The target is a bacterial D-aminoacyl-tRNA deacylase, an enzyme that removes D-amino acids mistakenly attached to tRNA. The site is a stretch of β-sheet and its neighbouring loops, where hydrophobic side chains lie among polar and positively charged ones.

Target sequence: MRVIIQRVKKAECLIEGGVVGFINKGMVVFLGVRKGDKLADVEYLAEKIVNLRIFSDEKEKMNFSLLQVKGEVLVIPQFTLYGDCKKGLRPNFVEAAPIKVAQQYYLKFIELIRKRVNIVENGQFGAKMRVVIDNDGPVTLIVNSR

Starting minibinder, 67 residues: GVRYDVRVLVAGREYTFTAEVPLVDEESANRAEATAAALLLKADAVAPDYPGKTVIFIVDIEDKPDN

Predicted complex (target, then binder):
Amino acid sequence: MRVIIQRVKKAECLIEGGVVGFINKGMVVFLGVRKGDKLADVEYLAEKIVNLRIFSDEKEKMNFSLLQVKGEVLVIPQFTLYGDCKKGLRPNFVEAAPIKVAQQYYLKFIELIRKRVNIVENGQFGAKMRVVIDNDGPVTLIVNSR
Amino acid sequence: GVRYDVRVLVAGREYTFTAEVPLVDEESANRAEATAAALLLKADAVAPDYPGKTVIFIVDIEDKPDN
């Protein structure tokens, strides 16, 4: 499982011109679910990202976590489909991790973050999304569970 | 496949980065995720001395089985 994190002053997700999620100071989290991902991968990333020290203290050093600054989270699902082409030549997603499982782990990730973070907003799995990011930095991180 | 559009608004200028990646197997899906990361890192490099840039990240997933 992979996340791409961007530190933001604010951000929003729009679908068909309508705002479906908005946050102030915090992070945007782009979540990718992979074939063979497990609940432990979800739990690992949910815990790790809220504790990463990427927020500035009074001396402008990255010394505070999202939890310490009471930052907000916007979770954006990355559409990730895997196919095993070794046995089939059909250009489809039949052997990818079931879309149901990917969506289940996406929703579980949000649930776990909401236990720690007061404001958690999300995009929509499978939708065309426009994400507007007031970048705070830049600070961009890639975190893998494995 | 998936199409990524990244637009950076900074210092009265707009910079655009785009990519289109197939989504047909695990390798292509991993490449799509890496491409999204690379585009966001490219956006980071735009006007690095200017605070207050706006990044617009558009993700467009076309559910088409072949080309």

In the starting design, the binder's first helix lays Ala37, Leu40 and Leu41 against the target's Ile4, Ile142, Phe30 and Thr140. Its third strand pairs, backbone to backbone, with the target strand running from Met129 to Asn135. All the structures and outcomes described here are computed predictions, and none has been measured in an experiment.

Q: What does P48R do in the binder's helix?

A: Predicted binding is much stronger. The binder's proline has no lasting contact, whereas arginine rests against the target's Pro138 and hydrogen-bonds to its backbone. The binder's Ala47 also meets that residue, and its Val2 and Ile56 reach target Phe79 and Ile133. The benefit plausibly comes from freeing the helix of a proline while adding packing. This design becomes the running best.

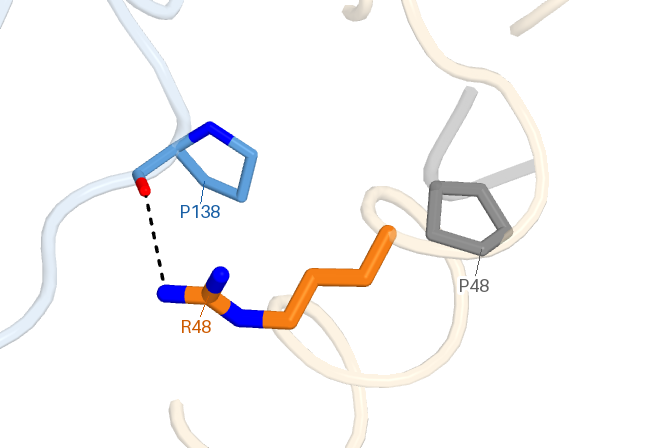
P48R beside target Pro138, with the old side chain in gray, the new one in orange and the target in blue. Each close-up shows one of several predicted models, with close polar atoms joined by dashes; the discussion ignores those that don't recur across predictions.

Q: How does D25I + I58A fare?

A: It makes predicted binding much weaker and is set aside. Binder loop position 25 holds no steady contact with either side chain. In the third strand, Ile58 lies against the target's Arg130, while alanine only grazes target Val131 and Val132. Lost strand packing is the likelier cause, though the loop change may contribute.

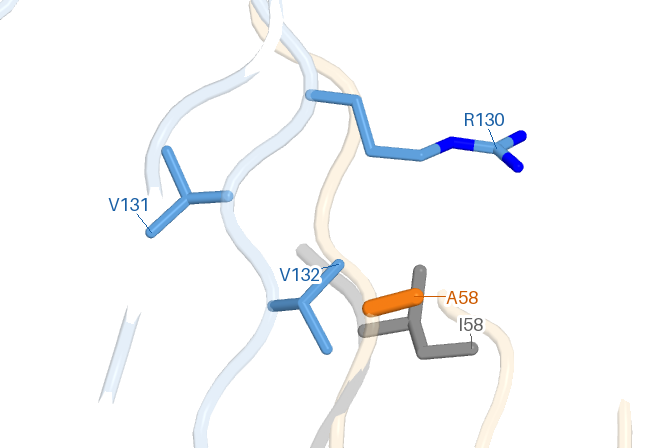
I58A with target Arg130, Val131 and Val132.

Q: What about L23W + D60R, in a loop and the third strand?

A: Predicted binding is weaker, so neither change is kept. Tryptophan retains the leucine's contact with target Leu81 and adds Thr80. But the binder's Asp60 forms a salt bridge with target Arg130, and arginine gives that up while bringing positive charge near target Lys128. Some helix packing also disappears. Charge reversal is a reasonable suspect, although the tryptophan is not tested separately.

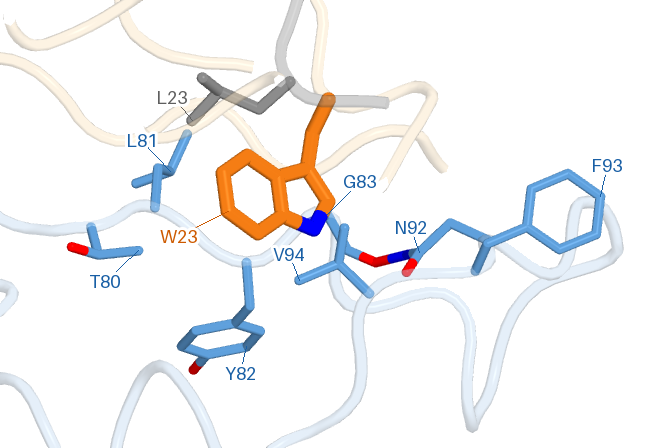
L23W among target loop residues including Thr80, Leu81 and Tyr82.

Q: Where does A34L + F57I leave us?

A: With stronger predicted binding and a new running best. Helix position 34 only brushes target Arg2, before and after. The binder's strand already sits two residues along from its starting register, so position 57 pairs with target Ile133. Isoleucine preserves that pairing and the packing against target Asn135, but drops the ring's contact with target Gln6. The binder's Asn30 and Glu33 gain polar contacts with target Arg2, suggesting a better-seated helix, for which neither change alone can be credited.

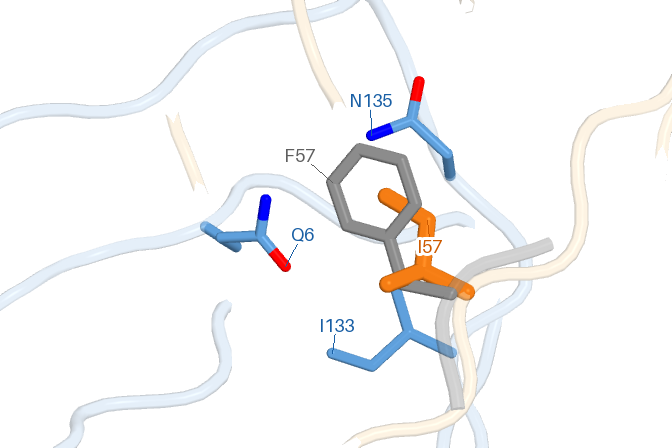
F57I with target Gln6, Ile133 and Asn135.

Q: Does N30R + D63Y alter the picture?

A: Predicted binding is about the same, and the running best stands. In the helix, arginine trades a hydrogen bond to target Arg2 for a place near the like-charged target Arg34. In the strand, tyrosine gives up the aspartate's hydrogen bonding to target Thr80, bonds instead to the backbone of target Phe79, and reaches Gly126 as well. Gains and losses may cancel.

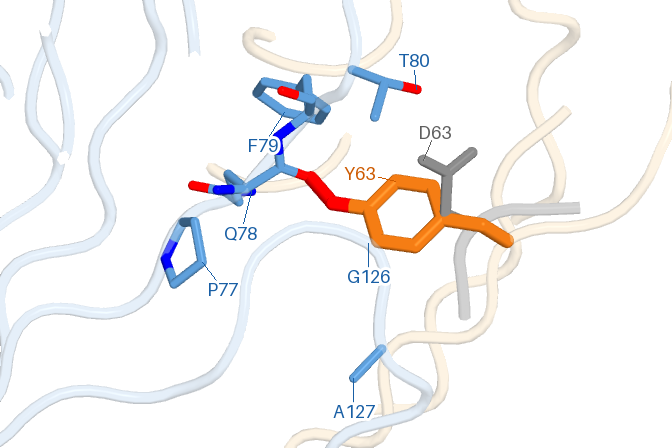
D63Y near target Phe79, Thr80 and Gly126.

Q: What happens with R48M?

A: There is little difference in predicted binding, and arginine stays. In the running best, the binder's Arg48 simply leans on target Pro138, and methionine does likewise. The positive charge therefore seems dispensable, with a long, helix-friendly side chain being enough.

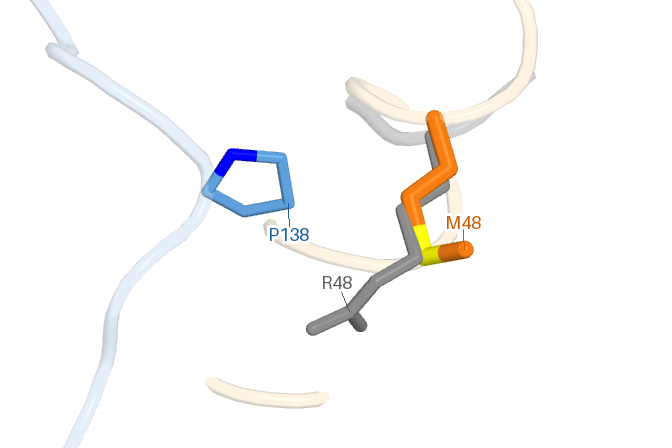
R48M next to target Pro138.

Q: How does the helix take A29V + D44G?

A: Predicted binding holds level, and the pair is not adopted. Valine keeps the alanine's contact with target Phe79 and exchanges target Leu81 for Arg34. Glycine loses the aspartate's hydrogen bond to target Thr140 and most of its contact with Pro138. Either those contacts matter little or the valine compensates.

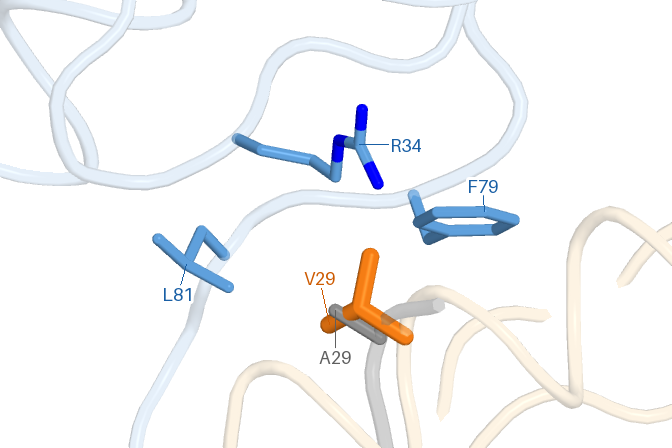
A29V with target Arg34, Phe79 and Leu81.

Q: What follows from R48F + I61M?

A: Predicted binding is far weaker, and the design is dropped. It cannot be placed reliably on the target, so its new contacts are unknown. In the running best, binder Arg48 touches target Pro138, while binder Ile61 packs against target Phe30 and pairs with Met129. Losing a β-branched strand residue could be costly, as could a rigid ring at 48, and this design cannot separate them.

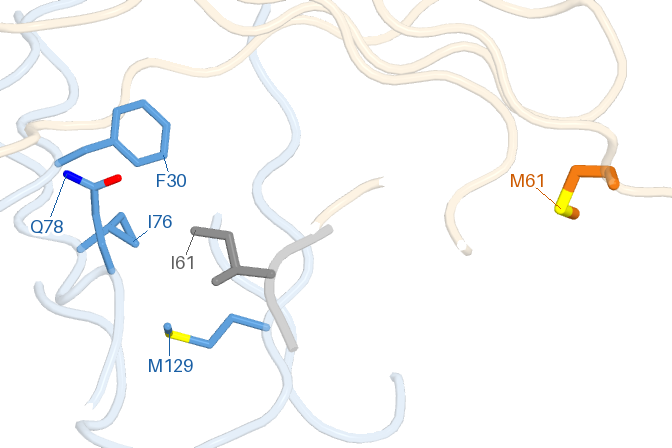
I61M laid onto the earlier design's pose, with target Phe30, Ile76, Gln78 and Met129.

Q: What do the aromatic rings of L40F + L41Y do mid-helix?

A: They leave predicted binding essentially unchanged, so both leucines remain. The binder's Phe40 adds target Ile4 to the existing contact with Phe30, and its Tyr41 adds target Ile142 to Thr140. Elsewhere, binder Asp63 loses a hydrogen bond to target Thr80. This surface appears to accommodate larger side chains without rewarding them.

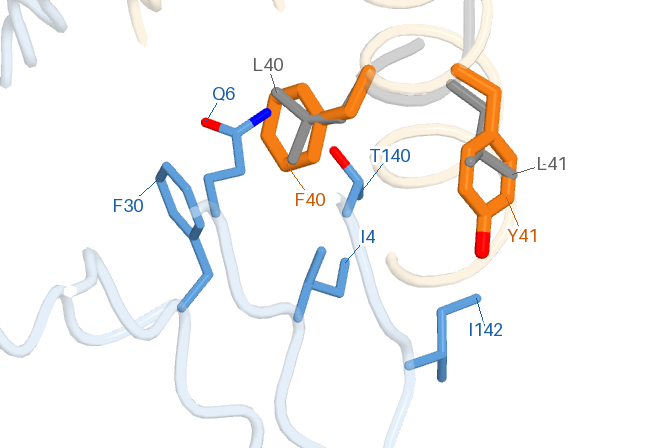
L40F + L41Y with target Ile4, Phe30, Thr140 and Ile142.

Q: And A36L + D63Y?

A: Predicted binding is stronger, and both changes enter the running best. The binder's Ala36 scarcely reaches the target, whereas leucine extends from the helix onto the hydrophobic target residues Ile4 and Phe30. Binder Tyr63 again meets target Phe79 and Gly126, while the binder's Leu23, Ala29 and Glu33 pick up target Thr80. Since D63Y brings no net gain alongside N30R, the leucine's packing is an attractive explanation, but that arginine may mask a benefit from tyrosine.

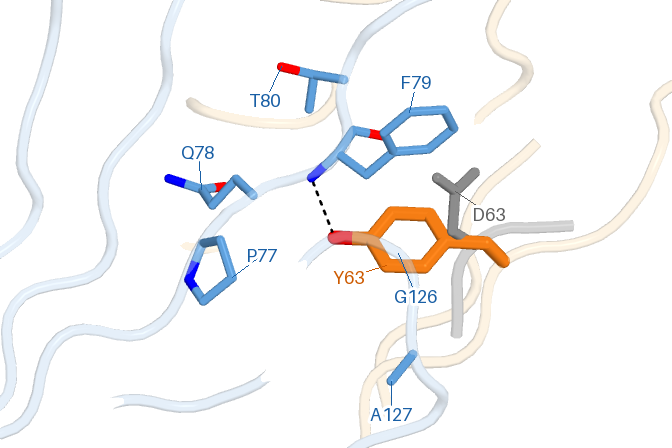
D63Y with target residues including Gln78, Phe79, Thr80 and Gly126.

Q: What comes of the polar changes L34S + I57K?

A: Predicted binding stays about where it is, and neither is carried forward. Serine hydrogen-bonds to target Arg2 where leucine packs against it. Lysine maintains the strand pairing with target Ile133 and adds hydrogen bonds to target Gln6 and Asn135. The binder's Glu26 and Asn30 lose polar contacts, perhaps offsetting these additions.

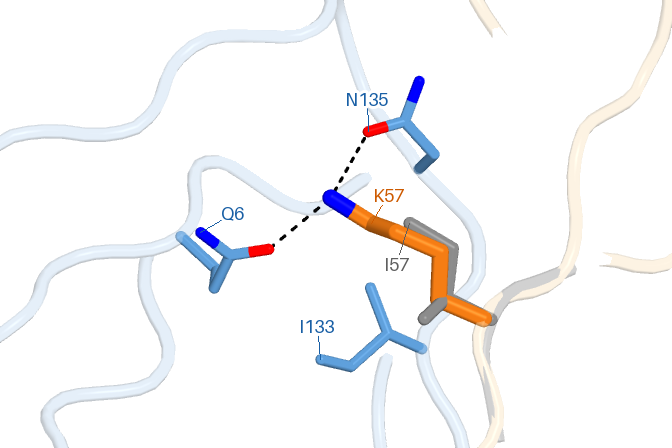
I57K beside target Gln6, Ile133 and Asn135.

Q: How does D44H compare with the running best?

A: The two are comparable in predicted binding, so aspartate stays. From the helix, binder Asp44 hydrogen-bonds to target Gln6 and Thr140. Histidine keeps the latter bond and spreads over target Pro138, Val139 and Thr140, apparently an even exchange of hydrogen bonding for packing.

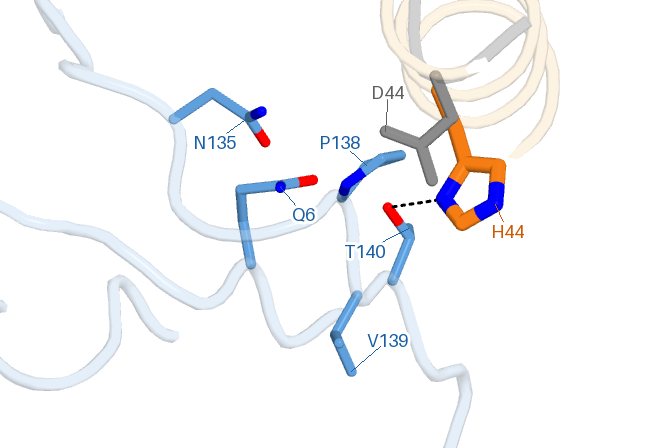
D44H with target Gln6, Pro138, Val139 and Thr140.

Q: What if the helix carries the shorter side chains of E26D + A37G?

A: Predicted binding hardly moves, and the running best is retained. Aspartate loses the glutamate's salt bridge to target Arg34, but touches target Lys35 and hydrogen-bonds to Tyr82. Glycine surrenders most of the alanine's packing against target Ile4 and Ile142. The new loop contacts may make up the difference.

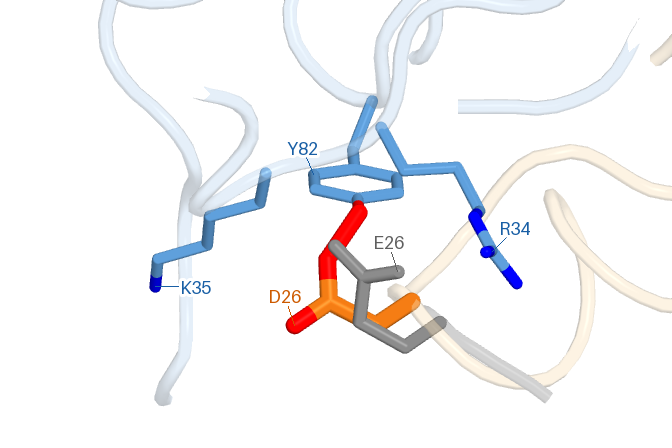
E26D among target Arg34, Lys35 and Tyr82.

Q: What does D44G do by itself?

A: It gives much the same predicted binding and is not kept. Hydrogen bonds to target Gln6 and Thr140 vanish, and only a light touch on Pro138 remains. Taken with the histidine result, this suggests that the binder's Asp44 contributes little overall, perhaps because its bonds merely replace ones made with water.

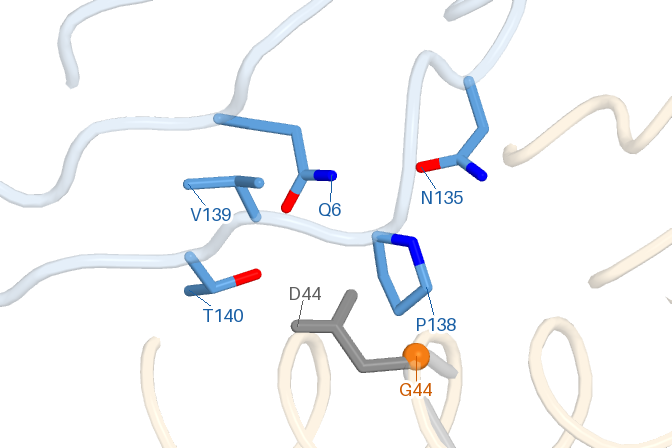
D44G near target Gln6, Pro138 and Thr140.

Q: What is the effect of V24L + V55I?

A: No clear shift in predicted binding appears, so the valines stay. Binder loop position 24 skims target Tyr82 with either side chain. In the strand, isoleucine reproduces the valine's backbone pairing and packing with target Asn135, as might be expected of another β-branched hydrophobic residue.

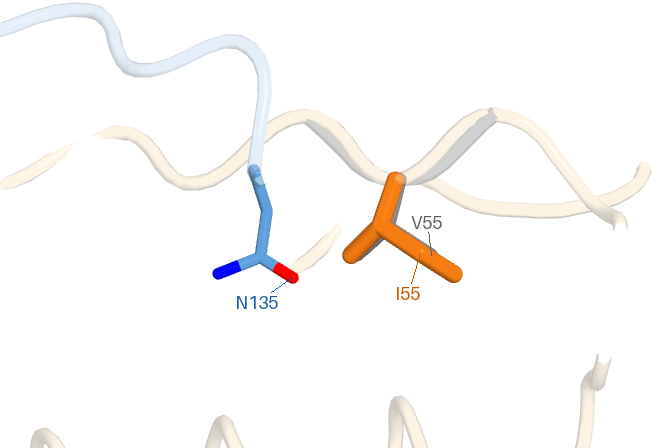
V55I beside target Asn135.

Q: How does N30Q play out in the helix?

A: Predicted binding is similar, and asparagine is retained. The longer glutamine loses the hydrogen bond to target Arg2, and binder Glu26 loses its salt bridge to target Arg34. Neither interaction looks essential.

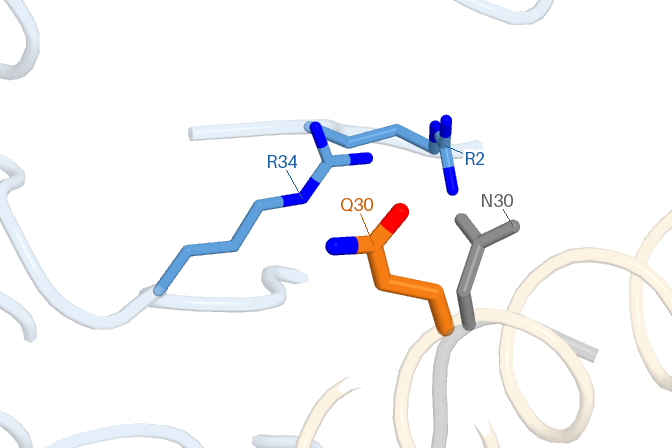
N30Q with target Arg2 and Arg34.

Q: How does the strand take V55N?

A: Predicted binding becomes much weaker, and valine stays. The binder's Val55 pairs with and packs against target Asn135, but with asparagine no dependable arrangement of the complex emerges. Since isoleucine is tolerated, this position probably needs a hydrophobic residue that favors a strand, and asparagine is both polar and a poor strand former.

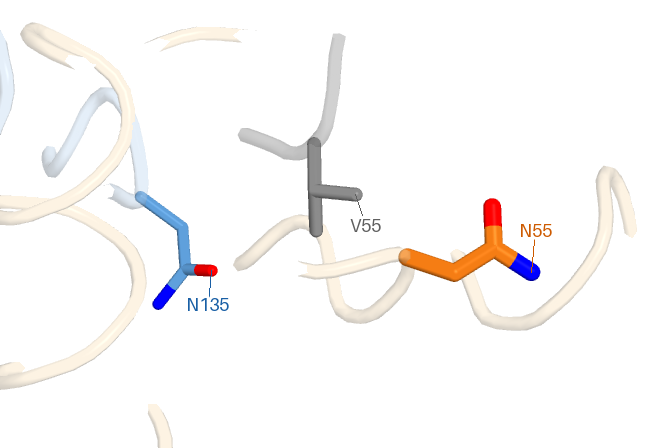
V55N laid onto the earlier design's pose, next to target Asn135.

Q: What do we get from V24L + L34M?

A: Roughly equal predicted binding, leaving the running best in place. The loop leucine makes only glancing contact with target Tyr82 and Gly83. In the helix, methionine lies against target Arg2 just as leucine does. With serine also tolerated in another pair, binder position 34 seems permissive.

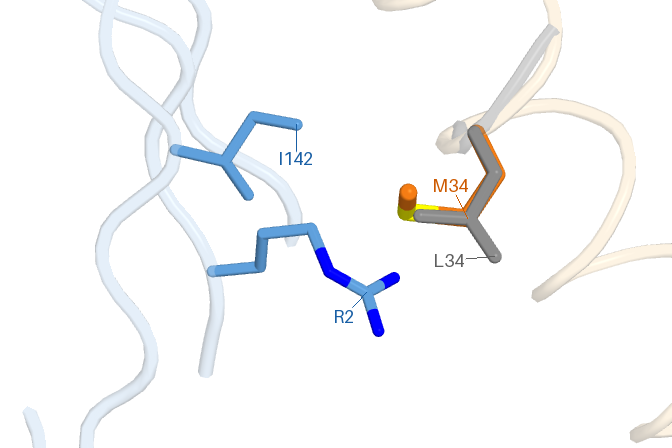
L34M with target Arg2 and Ile142.

Q: What happens with L36Y + V55N?

A: Predicted binding is far weaker, and the pair is discarded. The binder has no reliable placement, so we cannot follow its helix contacts with target Ile4 and Phe30 or its strand pairing with Asn135. V55N alone is enough for such a loss, which leaves the effect of tyrosine at 36 unknown.

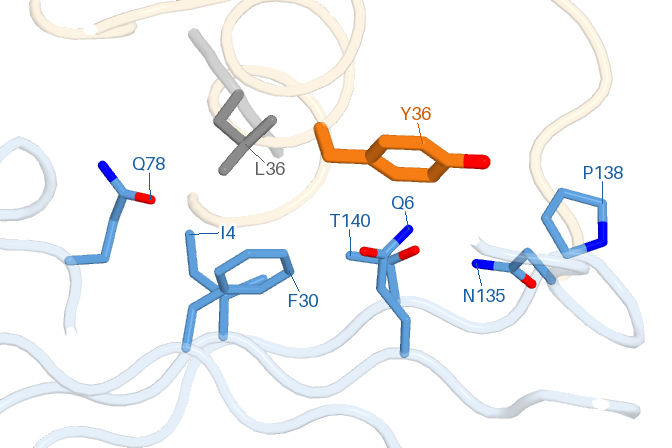
L36Y laid onto the earlier design's pose, with target residues including Ile4, Phe30 and Gln78.

The best design overall carries A34L + A36L + P48R + F57I + D63Y. Its interface is modelled with confidence, and its predicted binding is much stronger than that of the starting design.

Final sequence: GVRYDVRVLVAGREYTFTAEVPLVDEESANRAELTLAALLLKADAVARDYPGKTVIIIVDIEYKPDN

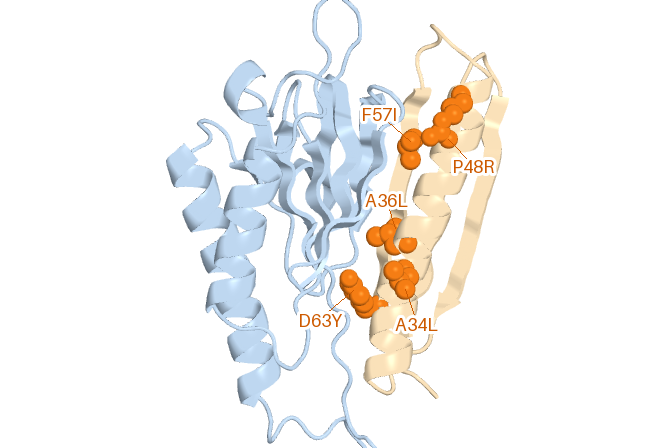
The whole final complex, with the target in pale blue, the binder in pale orange and side chains that differ from the start as orange spheres.

The predictions favor a binder whose strand pairs with the target from Met129 to Asn135, through binder positions 55, 57, 59 and 61. Position 55 does well with valine or isoleucine, while 57 accepts isoleucine or lysine. Isoleucines at 58 and 61 are worth preserving, as is the acidic residue at 60 facing target Arg130, although that evidence comes from paired changes.

Along the binder's helix, they favor a long, flexible residue at 48 against target Pro138, and leucine at 36 over target Ile4 and Phe30, the latter accompanied by the strand's Tyr63 beside target Phe79. Leucines suffice at binder positions 40 and 41, and positions 26, 30, 34 and 44 allow some latitude. The clearest things to avoid are proline at 48 and asparagine at 55, followed by designs that trim position 58, put positive charge at 60, or combine phenylalanine at 48 with methionine at 61.